Designing an antibody Fv against a Tannerellaceae antibiotic biosynthesis monooxygenase

This site asks a binder to cover hydrophobic side chains without stranding the charged and polar groups beside them. On the antibiotic biosynthesis monooxygenase from Tannerellaceae, it spans helices bearing phenylalanines and asparagines, strands of mixed character and an acidic loop.

Target sequence: MTSCNGNAQPAEQTETKEAPAPKKEKKTIVCRAVVKDGQQAAFTEVAHKLVEATRQEPGNVSYNLYQSPFDSTMFIFYEEYKDEAAFNAHANSEHFKAFSSAIPDMLAEELNIEQF

Starting Fv: VH: QVQLVQSGAEVKKPGSSVKVSCKASGGSIIRIVLSWVRQAPGQGLEWMGWIQLRWGQINYAQKFQGRVIITADESSNTAYMELNSLKSEDTAVYYCAKLPSGGWGIFFPDPDPSSDIWGQGTMVTVSS VL: DIVLTQTPLSLPVSLGDQASISCRSSQSLLDSFDVNNLHWYLQKPGQSPKLLIYKADNRASGVPDRFSGSGSGTDFTLKISRVEAEDLGVYFCSQSLDKKSITFGAGTKLELK

The predicted pose of the binder on its target:
């Protein structure tokens, strides 16, 4: 029968090299895109499907796409997920895979992605 | 395809600074993430930082934070790396390079580049 | 920073030999998309490094099929099925898991016996 009195040293637990507990913190993604001139409508069409499907994910907090008022080829996705596991589920979803396969020929350059 | 051509070799005294240039051709520097990597004689590769000019993003390796300044100028299509307070241990070949994207680029449909781009290297010698 | 440990540091070979180089990471290089963010470079004497393998097992453009990469998570291997003279030099592994920190292994020198 283990007793709560037997393990006295918090520093010993930190020094036992146990794997870190999974993070439960909200995960925020900012994804910036530059599309080829003339591809804005095609990109928006496939992106709209991605937005609608992503908002149905149980772990998605928010998912929004914005277009620059000064340069119509520039877009930003603002994405929030409950935790890292929720983001992993999004990353492996069929709607993300469909989007990722549809847009390579529409992009002028690689996506810029920041995680917070 | 983009090509990167660097400024010539430099000999510097301890305590001074060096600014190495990296001029791109065949494409615009605004569209790439450009890294600086150095190699001391007979030693391995050491990443110093990168710049992505379009989005105004710069990241420095912790070892160089506070001593390195990476900049770029779209009009001249040139990036720069300035290393301050030079020591003899800073003697190295300095490269600018476009390296494979991190895990971020593959998943937000970006052509996964099958090749890298390296400048020819710039020897910086720090000696009395 | 993520530490990459290469073994061996020196690998003497005869031409035509198979060669195998290991890279072990201090933490998993799998990202949220199940992609391994490990790359292999060759630096020939007097030259800039050049990419051989990206994302663990993809050959870069122009790289002969005698080069192959394998592994996942923390353990990765580069193999050369039949070493040629042009393959001599120093091999580096590199990781790009987090855009804010890129690191390299110490290198493995592939050299003639």
């Amino acid at each position: 029968m283990t007793s709560c009195n037997g393990n006295a040293q918090p520093a010993e637990q930190t020094e036992t090299k146990e794997a870190p507990a999974p993070k439960k913190e909200k995960k925020t993604i900012v994804c910036r895109a530059v599309v080829k001139d003339g591809q804005q409508a095609a990109f928006t069409e496939v992106a709209h499907k991605l937005v609608e499907a992503t908002r149905q994910e149980p772990g998605n907090v928010s998912y929004n796409l914005y277009q620059s008022p000064f340069d119509s080829t520039m877009f930003i996705f603002y994405e929030e997920y409950k935790d890292e596991a929720a983001f992993n589920a999004h990353a492996n979803s069929e709607h993300f895979k469909a989007f990722s396969s549809a847009i390579p020929d529409m992009l002028a350059e690689e996506l810029n992605i920041e995680q917070f | 395809q983009v090509q990167l051509v660097q400024s010539g070799a430099e000999v510097k005294k301890p305590g001074s600074s060096v600014k190495v240039s990296c001029k791109a051709s065949g494409g615009s520097i605004i569209r790439i993430v450009l890294s600086w990597v150095r190699q001391a004689p007979g030693q391995g590769l050491e990443w110093m930082g990168w710049i992505q000019l379009r989005w105004g993003q710069i990241n420095y390796a912790q070892k160089f934070q506070g001593r390195v300044i990476i900049t770029a100028d779209e009009s001249s299509n040139t990036a720069y790396m300035e290393l301050n307070s030079l020591k003899s241990e800073d003697t190295a070949v300095y490269y600018c390079a476009k390296l494979p994207s991190g895990g971020w680029g593959i998943f937000f449909p970006d052509p996964d580049p099958s090749s890298d781009i390296w400048g020819q290297g710039t020897m910086v010698t720090v000696s009395s | 920073d993520i530490v990459l440990t290469q073994t061996p540091l020196s690998l003497p070979v005869s031409l035509g030999d198979q060669a195998s180089i290991s890279c072990r990471s201090s933490q998993s290089l799998l990202d949220s998309f199940d992609v391994n963010n490990l790359h292999w470079y060759l630096q020939k004497p007097g030259q800039s490094p050049k990419l051989l393998i990206y994302k663990a097992d993809n050959r870069a453009s122009g790289v002969p099929d005698r080069f192959s990469g394998s592994g996942s998570g923390t353990d990765f291997t580069l193999k050369i099925s039949r070493v040629e003279a042009e393959d001599l030099g120093v091999y580096f592994c590199s990781q790009s898991l987090d855009k804010k920190s890129i690191t390299f292994g110490a290198g493995t020198k592939l050299e003639l016996k």

The structures are modeled, so read every effect on binding as a prediction. Binder residues carry HC or LC for the heavy or light chain, unprefixed residues belong to the target, and numbering is sequential along each chain. Each mutant is compared with the reference, the best design so far.

Combining HC G105S, HC F107P and LC S32N is predicted to be helpful. LC N32 keeps the serine's contacts with F87 and N88 and adds hydrogen bonds to E84 and, through backbone, N92. HC P107 lies against F96 and S100, while HC S105 grazes E110. The longer amide plausibly suits this polar patch, though the pose shifts and credit cannot be divided. This becomes the reference.

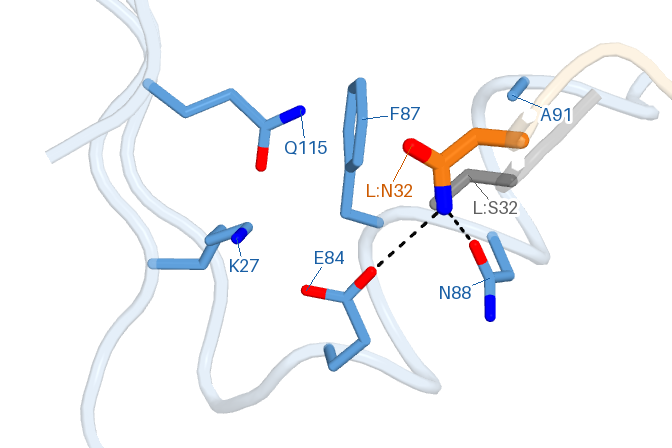
LC S32N near E84, F87 and N88, with the old side chain gray, the new one orange and target residues blue. Each close-up shows one of several predicted models, with close polar atoms joined by dashes; the text follows the consensus of the predictions, so the two can differ.

HC R31S, HC R54K and HC D110E together are predicted to be harmful. HC S31 loses most of the packing against E109, and HC K54 keeps V34 and M74 but gives up the E109 salt bridge. The pose shifts, and separating the acid at HC 110 from the target's E110 apparently does not compensate.

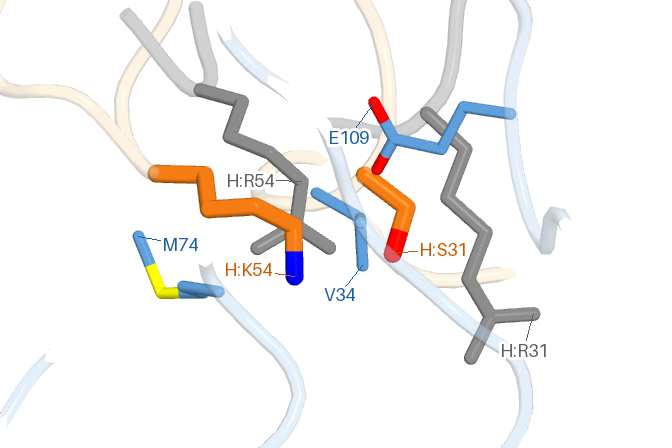
HC R54K and HC R31S beside V34, M74 and E109.

Pairing HC I30L with HC S101R is also predicted to be harmful. HC 30 stays peripheral, while HC R101 turns a hydrogen bond with E110 into a salt bridge. That looks attractive, but the binder shifts, taking HC P107 off F96 and HC P111 off E109. Arginine may be too bulky here.

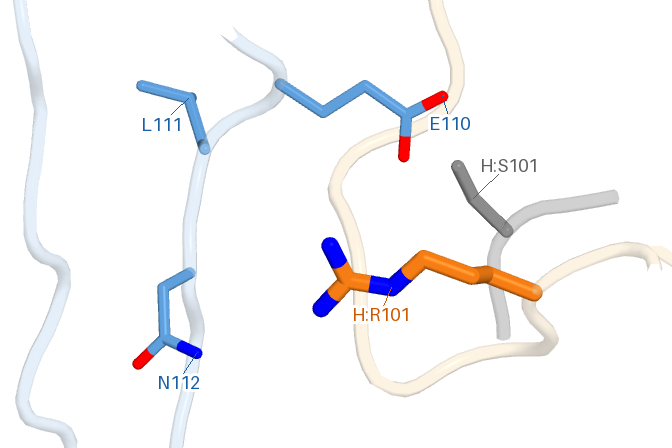
HC S101R with E110, L111 and N112.

The mutant with HC R31G, LC D34Y and LC K99R is predicted to be harmless, with no real gain, so the reference stays. LC Y34 gains packing against N92, but HC G31 largely leaves E109 and LC R99 loses the lysine's hydrogen bond to the I113 backbone. Gains and losses may cancel.

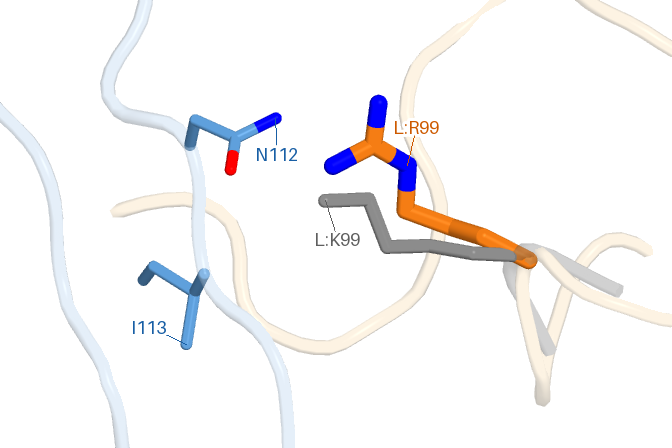
LC K99R next to N112 and I113.

For HC F108P with LC F33Y, the predicted effect is helpful. HC 108 leaves a hydrophobic patch around F96, F99 and I103 to rest on L107, E109 and E110. In the shifted pose, HC I106 takes over S100 and I103, and HC S105 hydrogen bonds to the L111 backbone. LC Y33 retains A91 and F96 and adds F87. A reshaped loop, better aromatic packing or both could be responsible, and both substitutions are carried forward.

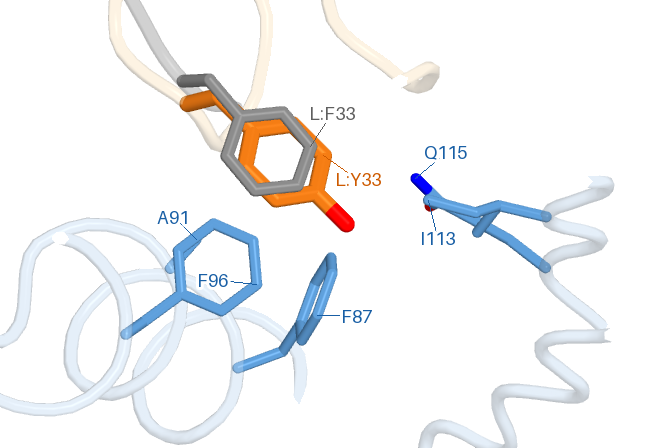
LC F33Y among F87, A91 and F96.

HC R54K with LC N32S is predicted to be very harmful. The lysine still touches V34, M74 and E109 but again forms no salt bridge. The serine holds E84 and N88 but loses the bonds to Q115 and N92. Arginine and asparagine seem to offer a reach and geometry that these smaller relatives lack.

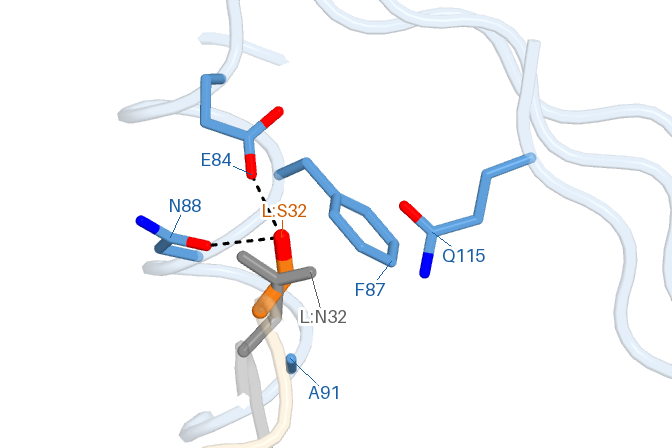
LC N32S with E84, F87, N88 and Q115.

Introducing HC R54L, HC W55L and LC Y33N is likewise predicted to be very harmful. No reliable pose emerges, so the new contacts are unknown. The old residues supplied an E109 salt bridge and packing on both strands and helices, probably too much to surrender at once.

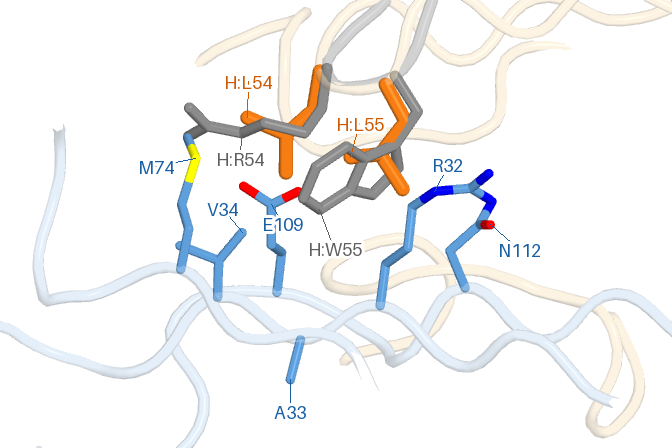
HC W55L and HC R54L laid onto the reference pose near R32, V34, M74 and E109.

The prediction for HC S105R, LC D34E and LC K99H is a harmful effect. HC R105 packs against I113 in place of the serine's hydrogen bonds to E110 and the L111 backbone, and LC H99 loses the bond to the I113 backbone. LC E34 now reaches N92, but added packing seems a poor exchange for those bonds.

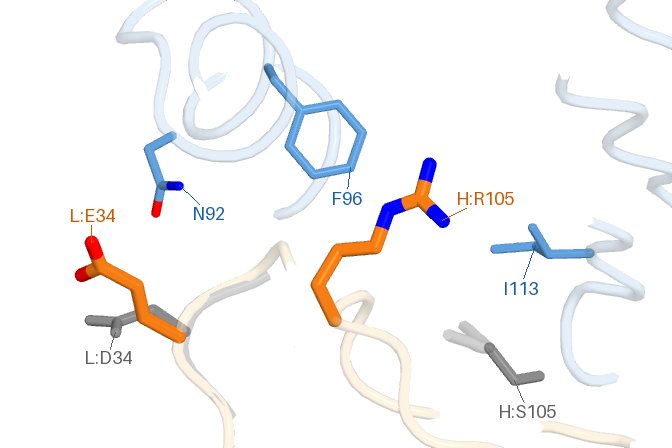
HC S105R and LC D34E near N92, F96 and I113, with the old binder laid onto the new pose.

Together, HC S101G, LC N32P and LC Y33R are predicted to be very harmful. Glycine removes the hydroxyl that bonded to E110, proline cannot donate the amide's bonds to E84, N88 and Q115, and arginine keeps A91 and F96 but loses F87. The damage is probably spread over both chains.

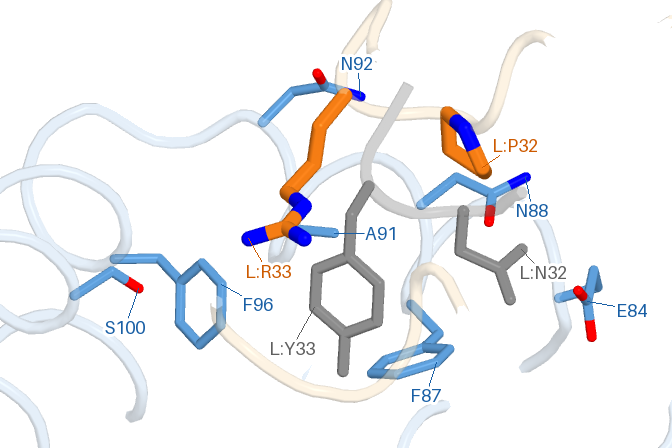
LC N32P and LC Y33R facing F87, N88, A91, N92 and F96.

The combination of HC Q52R, HC W104G and HC D116N is predicted to be helpful. HC 52 trades a hydrogen bond with N112 for a salt bridge with E109. The discarded tryptophan only brushed the target, and HC 116 makes no lasting contact either way. Better charge pairing is the likeliest explanation, although no mutant isolates it. All three enter the reference.

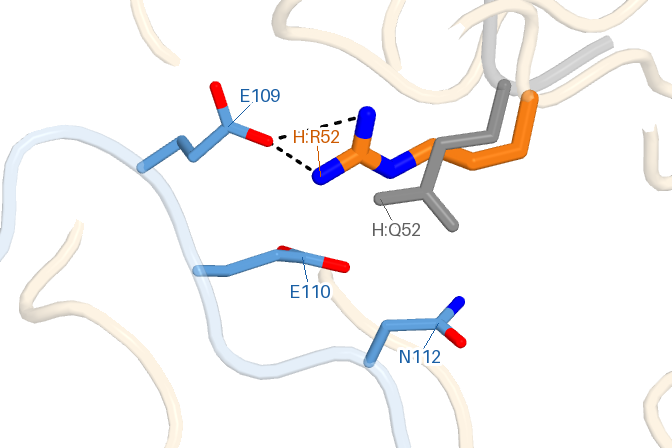
HC Q52R beside E109, E110 and N112.

HC S101Y, HC P107K and HC P109I make a mutant predicted to be harmful. The tyrosine loses the hydrogen bond to E110, the lysine finds no partner and the isoleucine only grazes E110. Neither proline had a steady contact, so they may shape the loop: the pose shifts, bringing HC D110 near the like-charged E110.

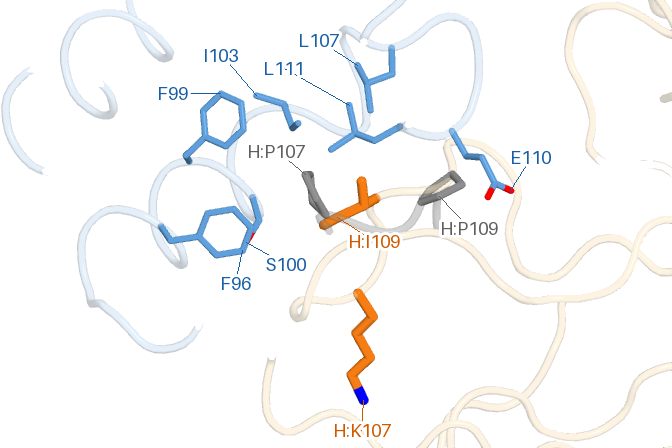
HC P109I and HC P107K with F96, S100, I103 and E110.

With HC W55D and HC P109S, the predicted effect is very harmful. The tryptophan's packing on R32, V34 and N112 gives way to a hydrogen bond with N112. HC S109 gains bonds to P104 and D105, but the binder moves, and HC R31 and HC R52 lose their salt bridges to E109. A small acid seems ill suited to replace a broad ring near an acidic loop.

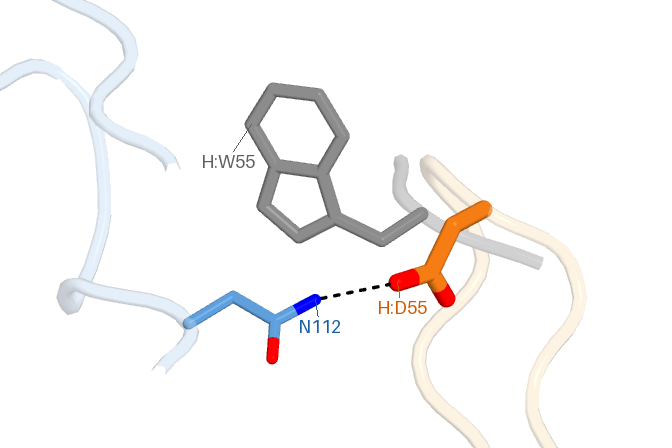
HC W55D near N112, with the old binder laid onto the new pose.

Substituting HC R31V, LC N32Q and LC D34H is predicted to be harmful. LC Q32 preserves the asparagine's hydrogen bonds, and LC H34 adds one to N92. HC V31 still touches E109 but cannot pair with its charge, the most visible cost.

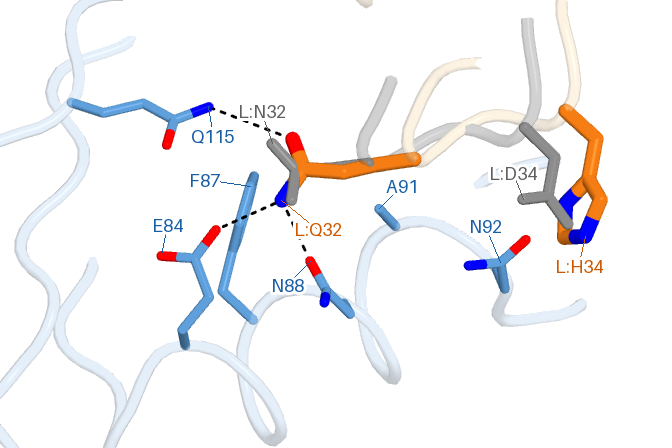
LC N32Q and LC D34H near E84, N88, N92 and Q115.

HC S105D plus HC I106P is predicted to be harmful too. Their light contacts around L111 vanish, and the shifted pose puts HC D110 close to E110. Added negative charge and a constrained backbone may both disfavor the earlier loop arrangement.

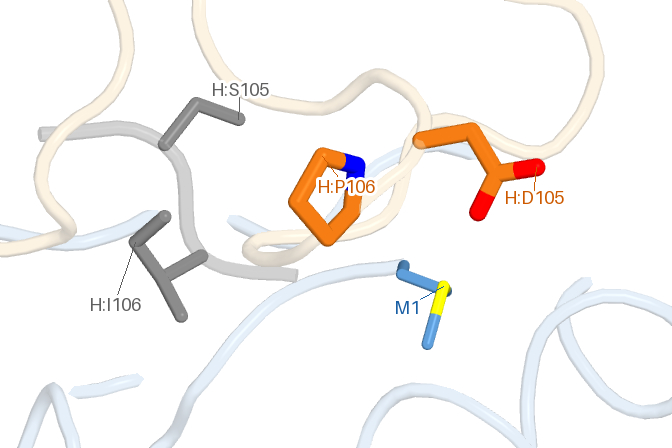
HC I106P and HC S105D with target M1, the old binder laid onto the new pose.

A very harmful effect is predicted for HC R31Y with HC R54F. Both arginines formed salt bridges with E109, which aromatic rings cannot do. That is a plausible cause, but the pose is too uncertain to read new contacts.

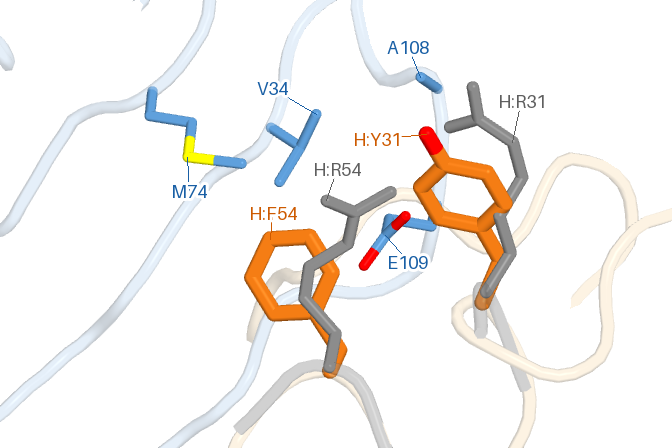
HC R54F and HC R31Y laid onto the reference pose near V34, M74 and E109.

The mutant carrying HC W55I, HC I106R and LC Y33R is predicted to be very harmful. It cannot be placed with confidence. Removing the rings that covered V34 and F87, while putting charges beside F96, presumably undermines the hydrophobic fit.

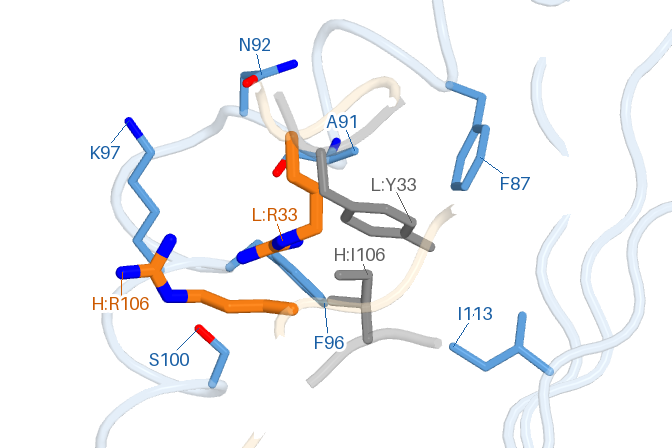
LC Y33R and HC I106R laid onto the reference pose near F87, A91, F96 and K97.

HC W55A, HC S101R and HC I106K are jointly predicted to be very harmful. Again there is no trustworthy pose. Alanine cannot cover what the tryptophan did, the hydroxyl serving E110 is gone, and lysine replaces a residue that skimmed F96 and L111, any of which could contribute.

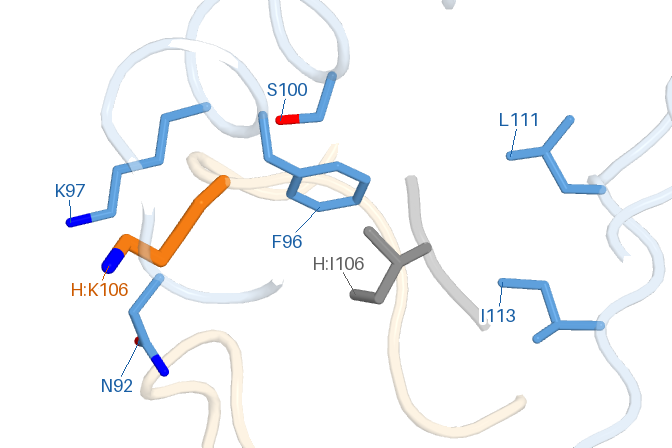
HC I106K laid onto the reference pose near F96, K97 and L111.

The best design carries HC Q52R, HC W104G, HC G105S, HC F107P, HC F108P, HC D116N, LC S32N and LC F33Y. It is predicted to be far better than the start, with a confidently modeled interface.

Final Fv: VH: QVQLVQSGAEVKKPGSSVKVSCKASGGSIIRIVLSWVRQAPGQGLEWMGWIRLRWGQINYAQKFQGRVIITADESSNTAYMELNSLKSEDTAVYYCAKLPSGGGSIPPPDPDPSSNIWGQGTMVTVSS VL: DIVLTQTPLSLPVSLGDQASISCRSSQSLLDNYDVNNLHWYLQKPGQSPKLLIYKADNRASGVPDRFSGSGSGTDFTLKISRVEAEDLGVYFCSQSLDKKSITFGAGTKLELK

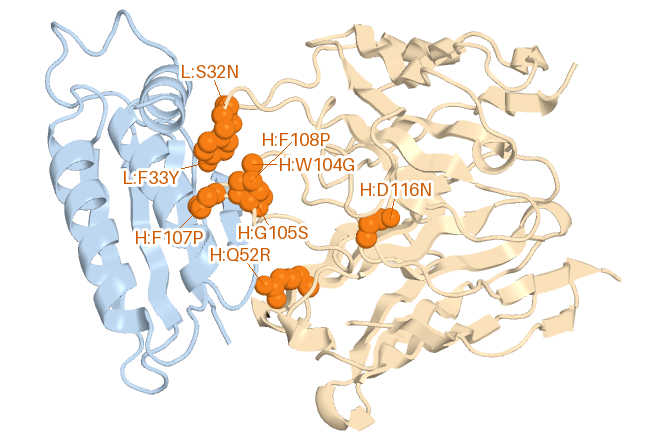
The final complex, target pale blue and binder pale orange, with side chains that differ from the start as orange spheres.

The predictions favor arginines around E109, at HC 52, HC 54 and, less certainly, HC 31, where glycine was tolerated in one earlier combination. They favor tryptophan at HC 55 over R32, V34 and N112, and an aromatic ring at LC 33 against F87, A91 and F96. Neutral polar side chains complete the modeled interface: serine at HC 101 for E110, the unvaried glutamine at HC 57 for N112 and E114, and asparagine at LC 32 for E84, N88 and Q115. Because substitutions came in groups, these preferences are inferences. The predictions argue against replacing HC R54, even with lysine, shrinking HC W55, enlarging HC S101, or placing charges at HC 105, HC 106 or LC 33.